# Tuning a nanobody against a Vibrio breoganii EVE domain protein

Target, an EVE domain-containing protein from Vibrio breoganii (possibly one domain of it): MPQFIDYVVNTNNFHRPQDEIDMVENKMFGAFCENSRKIDRINGGDTVFLYKKGKGIIAYGQATGIVEVKDRIRPENEELVVNGSHYQKFSKFTQLSNPLTPSQIKQVLGRYVAFNQTIFRLRSNEGEKIISFLEQGN

Starting binder, a 116-residue nanobody: QVQLQESGGGLVQPGGSLRLSCAASGDISRYVQLGWYRQSPGKQRELVATILNDGRTIHVYSVKGRFTISRENAKNAWYLQMNSLKPEDTGVYYCHAEDEDDNESWGQGTQVTVSS

Here is the predicted structure of the unmutated complex.
């Protein structure tokens, strides 16, 4: 059986504040343009953490593995990118009352995590550690 | 470096069918994503369909129900079955592959022309 992977998806790397609002309100995660194909790789049952640059993890859940594709208007120049938006719904979704900060994440994982990529993988069992911490401190 | 070669393009009437093939020079089981893109004159290359290594497929809205992506790992190949073709489907079709390290390979393209 394939091992489930834990991902971090940034909500505010695309210069459009509405992207984060859409992700949280519609319980979805996405990426755009050059990064859109990375959404496709996330399998059903994988864990996804929504990260807000400047704040921390704001939500998490499990991916459906079902990819929806639609057009994207680049916010920086209004260019139409046909099929430039890829997203999935969460099958389970938890929104945090307070963001889990980068310093708290470092304490939980015992290492520094760079949150500068739009989408990246955590190491084995790191998502589990974060979720266990959040569930104990809810 | 794996090389990709498309075949199966051509001229076809509206409503007709074509089957595109992408042949790879190496083992395609190493790729996490295989796909087909198309480009019309004066436009950017756009996604048509993707097949993932777990078997999931993605078809963009404009081709859903008409096009089907598939793969044959044993032949190091993947395909695009194109049915109910429309003039809007005219363009150069490129096969694409991407591994887990984000290394991409592209074919050189095959022309599809849908015209009465």
């Amino acid at each position: 059986m394939p091992q489930f992977i834990d991902y971090v998806v940034n909500t505010n790397n695309f210069h459009r504040p509405q992207d984060e609002i859409d992700m949280v309100e519609n319980k979805m995660f996405g990426a755009f343009c050059e990064n859109s194909r990375k959404i496709d790789r996330i399998n059903g049952g994988d864990t996804v953490f929504l990260y807000k640059k400047g704040k921390g993890i704001i939500a998490y859940g499990q991916a459906t593995g079902i990819v929806e594709v639609k057009d994207r208007i680049r916010p920086e120049n209004e260019e139409l990118v046909v099929n430039g938006s890829h997203y999935q719904k969460f099958s389970k979704f938890t929104q945090l009352s307070n963001p889990l900060t980068p310093s708290q994440i470092k304490q939980v994982l015992g290492r520094y995590v760079a949150f500068n990529q739009t989408i990246f993988r955590l190491r084995s069992n790191e998502g589990e550690k974060i979720i266990s911490f959040l569930e104990q401190g809810n | 470096q794996v090389q990709l070669q498309e075949s199966g393009g051509g001229l076809v009437q509206p409503g007709g069918s074509l089957r595109l093939s992408c042949a790879a020079s190496g083992d395609i089981s190493r790729y996490v994503q295989l796909g087909w893109y198309r480009q019309s004159p004066g436009k950017q290359r756009e996604l048509v369909a993707t097949i993932l290594n777990d078997g999931r497929t993605i078809h963009v809205y404009s081709v859903k129900g008409r096009f089907t992506i598939s793969r044959e790992n044993a032949k190091n190949a993947w395909y695009l079955q194109m049915n109910s073709l429309k003039p809007e489907d005219t363009g150069v079709y490129y096969c694409h592959a991407e591994d887990e390290d984000d290394n991409e390979s592209w074919g050189q393209g095959t022309q599809v022309t849908v015209s009465s």

The site combined a charged helical stretch of the target (Arg37, Lys38, Asp40 and Arg41) with the loop residues Ile42, Asn43, Gly65, Val67, Val82 and Asn83, and the strand residues Val69, Leu80, Val81 and His86. The starting nanobody met the helix with all three of its CDR loops, while its framework lay against the region around target Val82 and Asn83.

All structures and outcomes here came from computer modelling, with nothing measured in an assay. Each variant was built on the working design, meaning the best one so far, and compared with it. Residues are numbered sequentially along each chain, not by an antibody scheme, and all mutations are in the binder.

## Gln33Asp, Ile58Leu and Asp102Leu

The predicted effect of combining Gln33Asp, Ile58Leu and Asp102Leu was strongly negative. In CDR1, Gln33 had hydrogen-bonded to target Asp40, Arg41 and the backbone of Arg37. Ile58 in CDR2 had rested on target Asp40 and Val67, and Asp102 in CDR3 had formed salt bridges with Lys38 and Arg41.

The variant had no reliable docked position. Leucine cannot form a salt bridge, and aspartate at 33 may repel target Asp40, but the loss cannot be assigned to any one mutation.

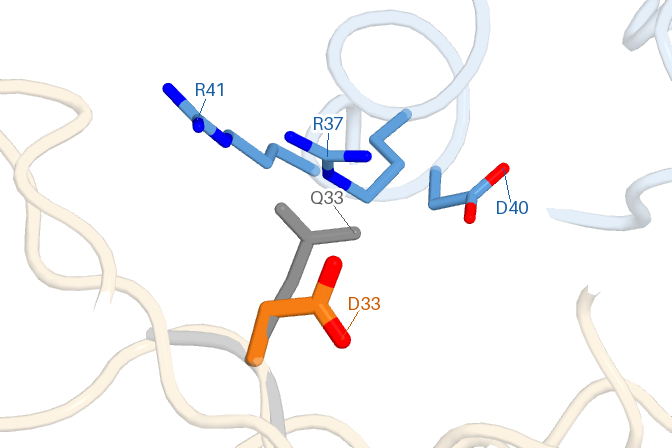
Gln33Asp laid onto the earlier design's pose near target Arg37, Asp40 and Arg41, with the old side chain gray, the new one orange and target residues blue. Throughout, dashed lines are the polar contacts of just the one model drawn; only those that persist from model to model count as bonds in the text.

## Glu98Tyr

Glu98Tyr had a negative predicted effect. This CDR3 glutamate had paired with target Arg37 and Arg41, and with tyrosine the model could not place the binder with confidence. An aromatic ring can stack against arginine, but here it was apparently a poor substitute for a negative charge.

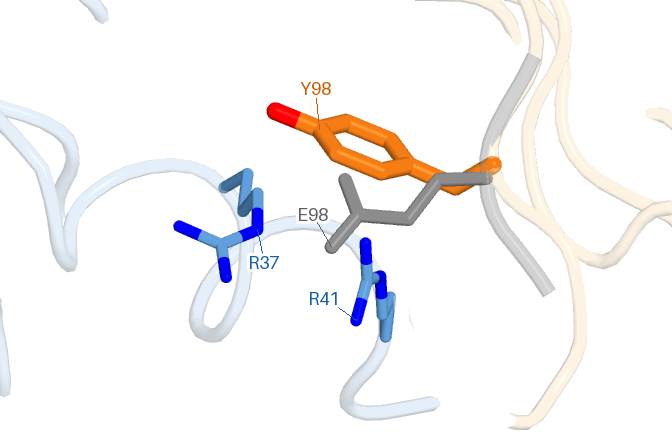
Glu98Tyr beside target Arg37 and Arg41.

## Arg56Lys

For Arg56Lys, in CDR2, the predicted effect was positive, and this variant became the working design. Arginine had hydrogen-bonded to target Asn43 and to the backbone of Asp40 and Gly65. Lysine kept those backbone bonds and exchanged Asn43 for the backbone of Ile42, while binder Leu52 lost its packing against Asp40.

Backbone carbonyl oxygens carry partial negative charge, and lysine's compact, positive tip may have fitted neatly among them.

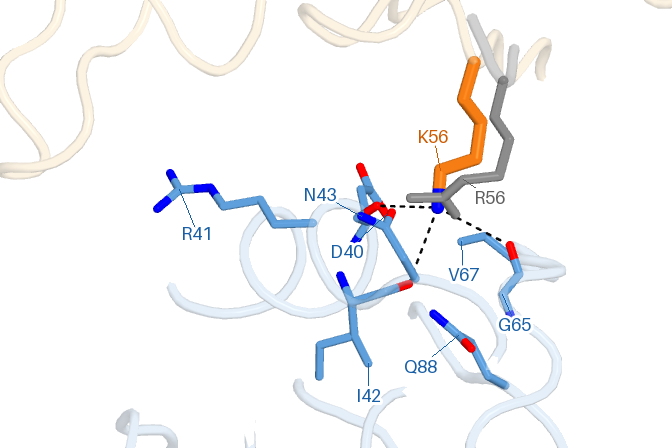
Arg56Lys among target Asp40, Ile42, Asn43, Gly65 and their neighbours.

## Thr50Asp

Thr50Asp produced a large negative effect in the prediction. Thr50, in CDR2, had only grazed target Asp40, yet the variant yielded no trustworthy complex. The likely cause was repulsion between neighbouring carboxylates. A residue that makes little contact can still sit where a charge is costly.

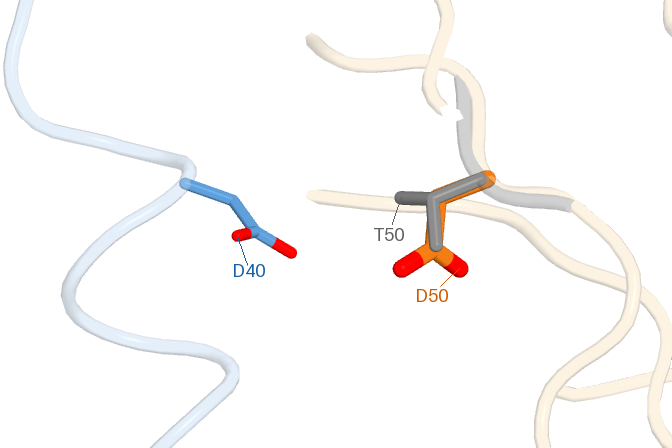
Thr50Asp laid onto the earlier design's pose, next to target Asp40.

## Asp54Asn

The prediction for Asp54Asn was positive, and the mutation joined Lys56 in the working design. Asp54 in CDR2 had only brushed target Asn43, whereas asparagine hydrogen-bonded to it. The amide is about the same size as the carboxylate but is uncharged and can donate as well as accept hydrogen bonds, which plausibly made it a better partner.

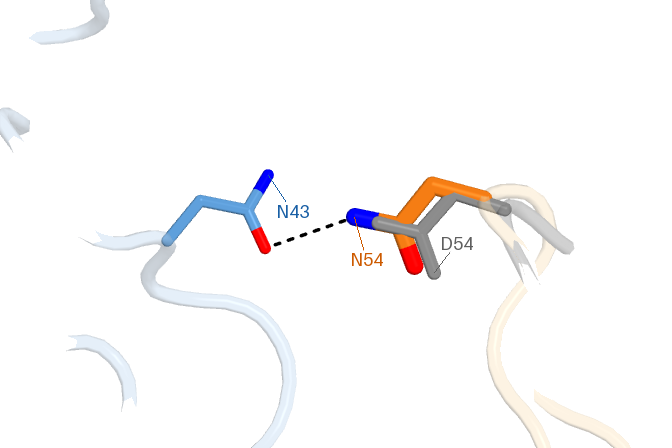
Asp54Asn beside target Asn43.

## Glu100Asp

Shortening a CDR3 side chain with Glu100Asp was predicted to be neutral, so glutamate stayed. Glu100 had formed a salt bridge with target Arg121, while aspartate made no lasting contact with the target. That bridge, outside the main site, seemed to contribute little.

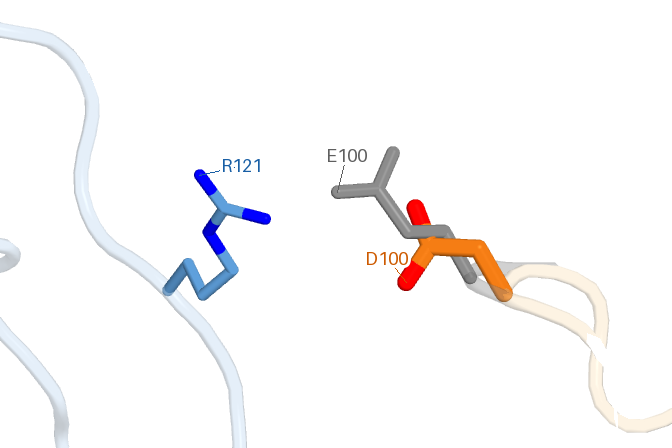
Glu100Asp with target Arg121.

## Glu104Tyr

With Glu104Tyr, the predicted effect was negative. The CDR3 glutamate had made a salt bridge with target Arg37, and tyrosine found no steady partner in its place. Unlike the bridge to Arg121, this charge pairing with the helix appeared to matter.

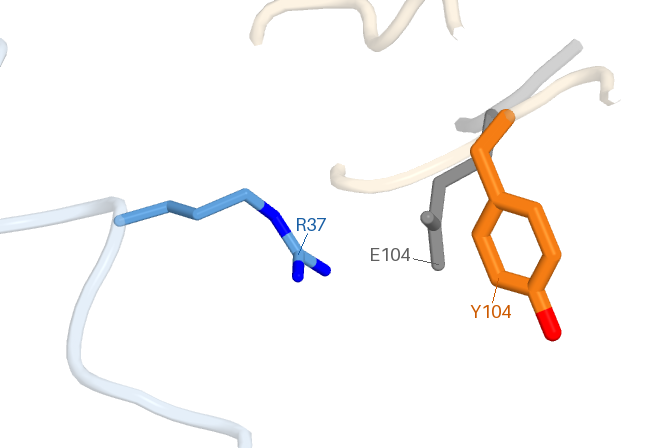
Glu104Tyr near target Arg37.

## Gln33Glu

Gln33Glu had a sharply negative predicted effect. Glutamine had packed against target Arg37 and hydrogen-bonded to its backbone, as well as to Asp40 and Arg41. With glutamate, no dependable binding arrangement emerged.

The two side chains have almost the same shape, which points to chemistry as the cause. Glutamate cannot donate a hydrogen bond to a backbone carbonyl, and it would bring negative charge close to target Asp40. The nearby arginines apparently did not compensate.

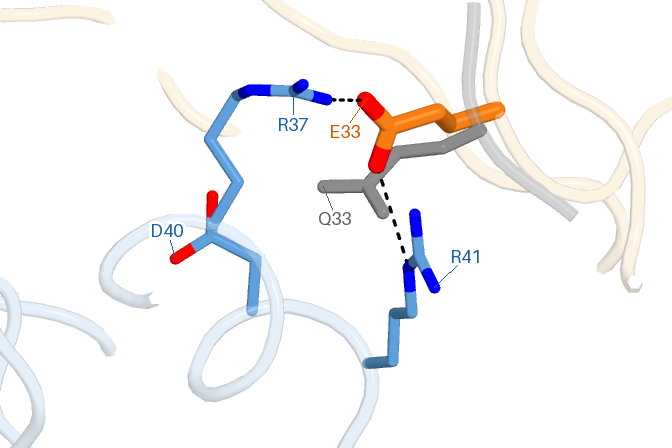
Gln33Glu with target Arg37, Asp40 and Arg41.

## Leu52Ile

Leu52Ile left the prediction essentially unchanged and was not kept. In the current working design, Leu52 of CDR2 lay against target Asp40 and Arg41, and isoleucine did the same, suggesting that either hydrophobic shape could serve. Binder Glu100 lost its bridge to target Arg121, again with no evident cost.

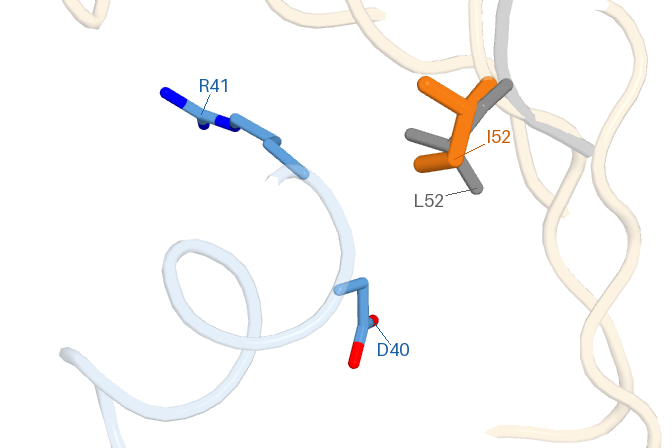
Leu52Ile against target Asp40 and Arg41.

## Val32Pro, Asn54Ser and Lys56Tyr

Together, Val32Pro, Asn54Ser and Lys56Tyr gave a strongly negative predicted effect. The binder docked in a different way. Val32 in CDR1 had packed against target Arg41, whereas proline lay against Arg37. Ser54 lacked the hydrogen bond to Asn43 and only skimmed Asp40, and Tyr56 rested on Val69 in place of lysine's bonds to the target backbone.

Losing these CDR2 hydrogen bonds may have let the binder shift, but proline could also have altered CDR1, and the effects cannot be separated.

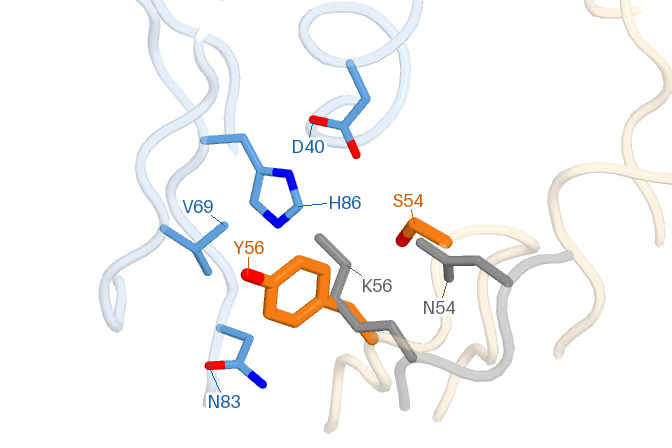
Lys56Tyr and Asn54Ser, with the old binder laid onto the new pose, near target Asp40, Val69, Asn83 and His86.

## Asn53Arg

The predicted effect of Asn53Arg was negligible, and the working design kept asparagine. Neither side chain at this CDR2 position made sustained contact with the target, so the added length and charge seemingly had nothing to act on.

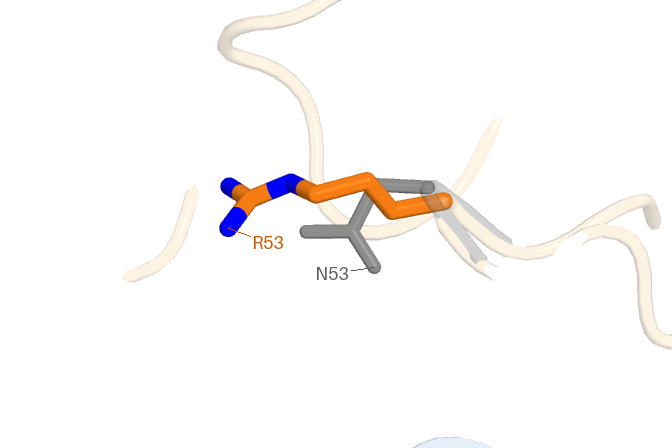
Asn53Arg, with no target residue close enough to be drawn.

## Lys56Thr

Lys56Thr came out strongly negative in the prediction. Lysine had reached the backbone of target Asp40, Ile42 and Gly65, and with threonine the model failed to settle on a convincing complex. Threonine can hydrogen-bond, but it is uncharged and was probably too short to span the gap.

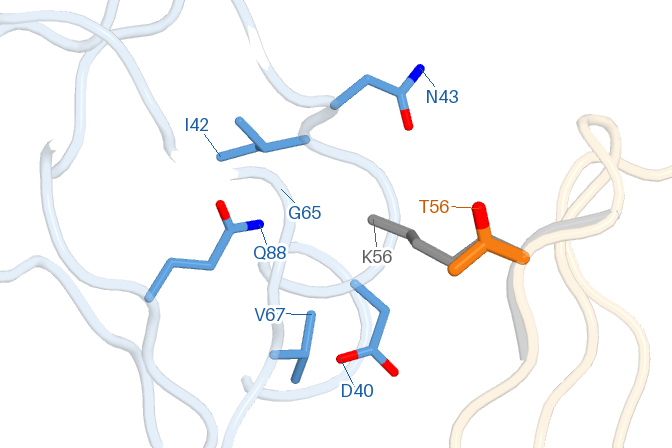
Lys56Thr laid onto the earlier design's pose, near target Asp40, Ile42, Asn43 and Gly65.

## Lys56Ser

A large negative effect was also predicted for Lys56Ser. It removed the same lysine that bonded to the target backbone, and the binder's placement again became uncertain. Since serine is unbranched, threonine's branching was unlikely to be the whole problem. Reach and positive charge, which lysine and arginine share, were the likelier requirements.

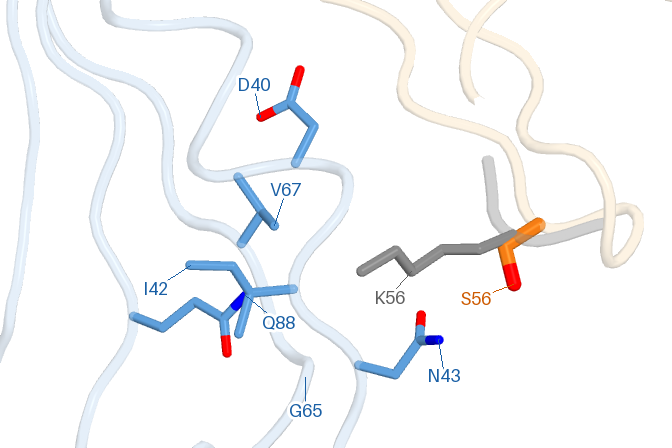
Lys56Ser near target Asp40, Ile42, Asn43 and Gly65.

## Val32Ala, Gln33Ala and His96Asn

The combination of Val32Ala, Gln33Ala and His96Asn had a heavily negative predicted effect. Val32 had leaned on target Arg41, Gln33 had hydrogen-bonded along the helix, and His96 in CDR3 had packed against Arg37. No credible docking remained. Shrinking all these side chains at once may have left too little surface against the helix, though no single mutation can be blamed.

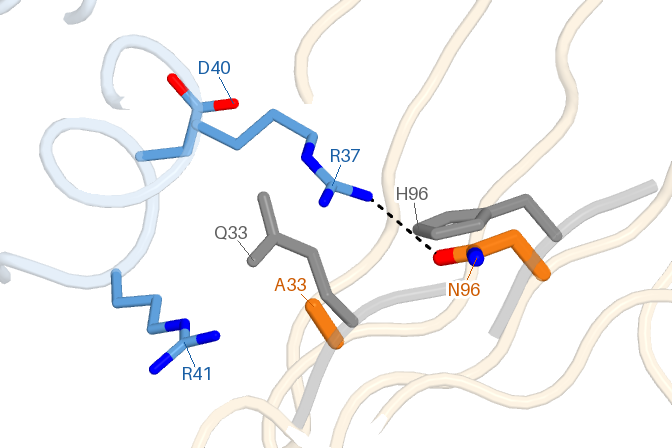
Gln33Ala and His96Asn with target Arg37, Asp40 and Arg41.

## Gln33Ser, Leu52Met and Lys56Arg

The predicted effect of Gln33Ser, Leu52Met and Lys56Arg together was positive, and all three entered the working design. Ser33 gave up glutamine's hydrogen bonds and made no persistent target contact. Met52 packed against target Asp40 and Arg41, as leucine had. Arg56 bonded to the backbone of Asp40 and Gly65, and traded lysine's Ile42 contact for Asn43.

The framework contacts changed too. Binder Gln44 left target Glu79 and hydrogen-bonded to the backbone of Leu80 and Val82, while Leu47 gained packing against target Asn83 and Val60 lost it.

A subtle reseating of the binder may explain the gain, but no mutation can take the credit alone, especially as lysine had beaten arginine in the earlier direct comparison. The result did suggest that Gln33's hydrogen bonds were dispensable in this setting.

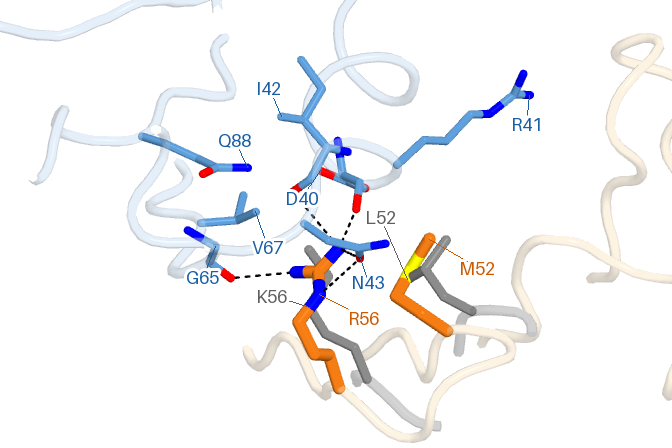
Lys56Arg and Leu52Met around target Asp40, Arg41, Ile42, Asn43 and Gly65.

## The final design

That last variant was the best overall: QVQLQESGGGLVQPGGSLRLSCAASGDISRYVSLGWYRQSPGKQRELVATIMNNGRTIHVYSVKGRFTISRENAKNAWYLQMNSLKPEDTGVYYCHAEDEDDNESWGQGTQVTVSS

It differed from the start by Gln33Ser, Leu52Met and Asp54Asn, with position 56 back at arginine. The net predicted effect was strongly positive and the interface was modelled with confidence, although real binding remains untested.

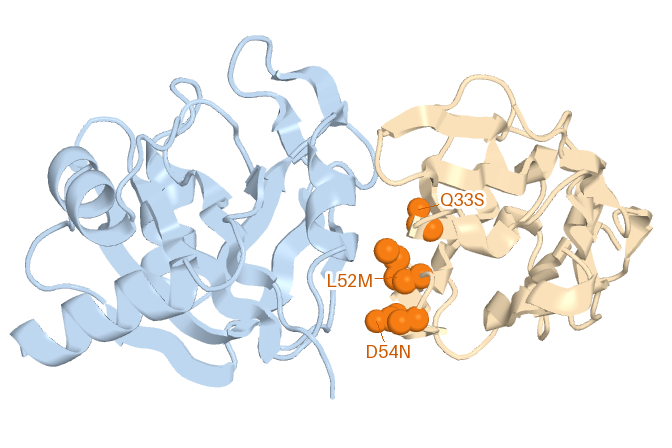
The whole final complex, with the target pale blue, the binder pale orange and side chains that differ from the start as orange spheres.

## What this target wants from a binder

The predictions favor acidic CDR3 side chains facing the target's basic helix. Binder Glu98 and Glu104 paired with Arg37, and tyrosine was unfavorable at either position. Glu98 also reached Arg41, while Asp102, never changed alone, paired with Lys38 and Arg41.

In CDR2, they favor a long, positive lysine or arginine at 56 to reach the target backbone at Asp40 and Gly65, and asparagine at 54 to bond with Asn43. Hydrophobic residues at binder positions 32, 52 and 58 supplied packing around target Asp40, Arg41 and Val67. Framework residues Gln44, Glu46 and Leu47 held the stretch from target Leu80 to Asn83, though they were never varied.

Binder positions 53 and 100 tolerated the mutations tried, and 33 accepted a small, neutral serine in combination. The predictions argue against short side chains at 56, and against acids at 33 or 50, which sit close to the target's own Asp40.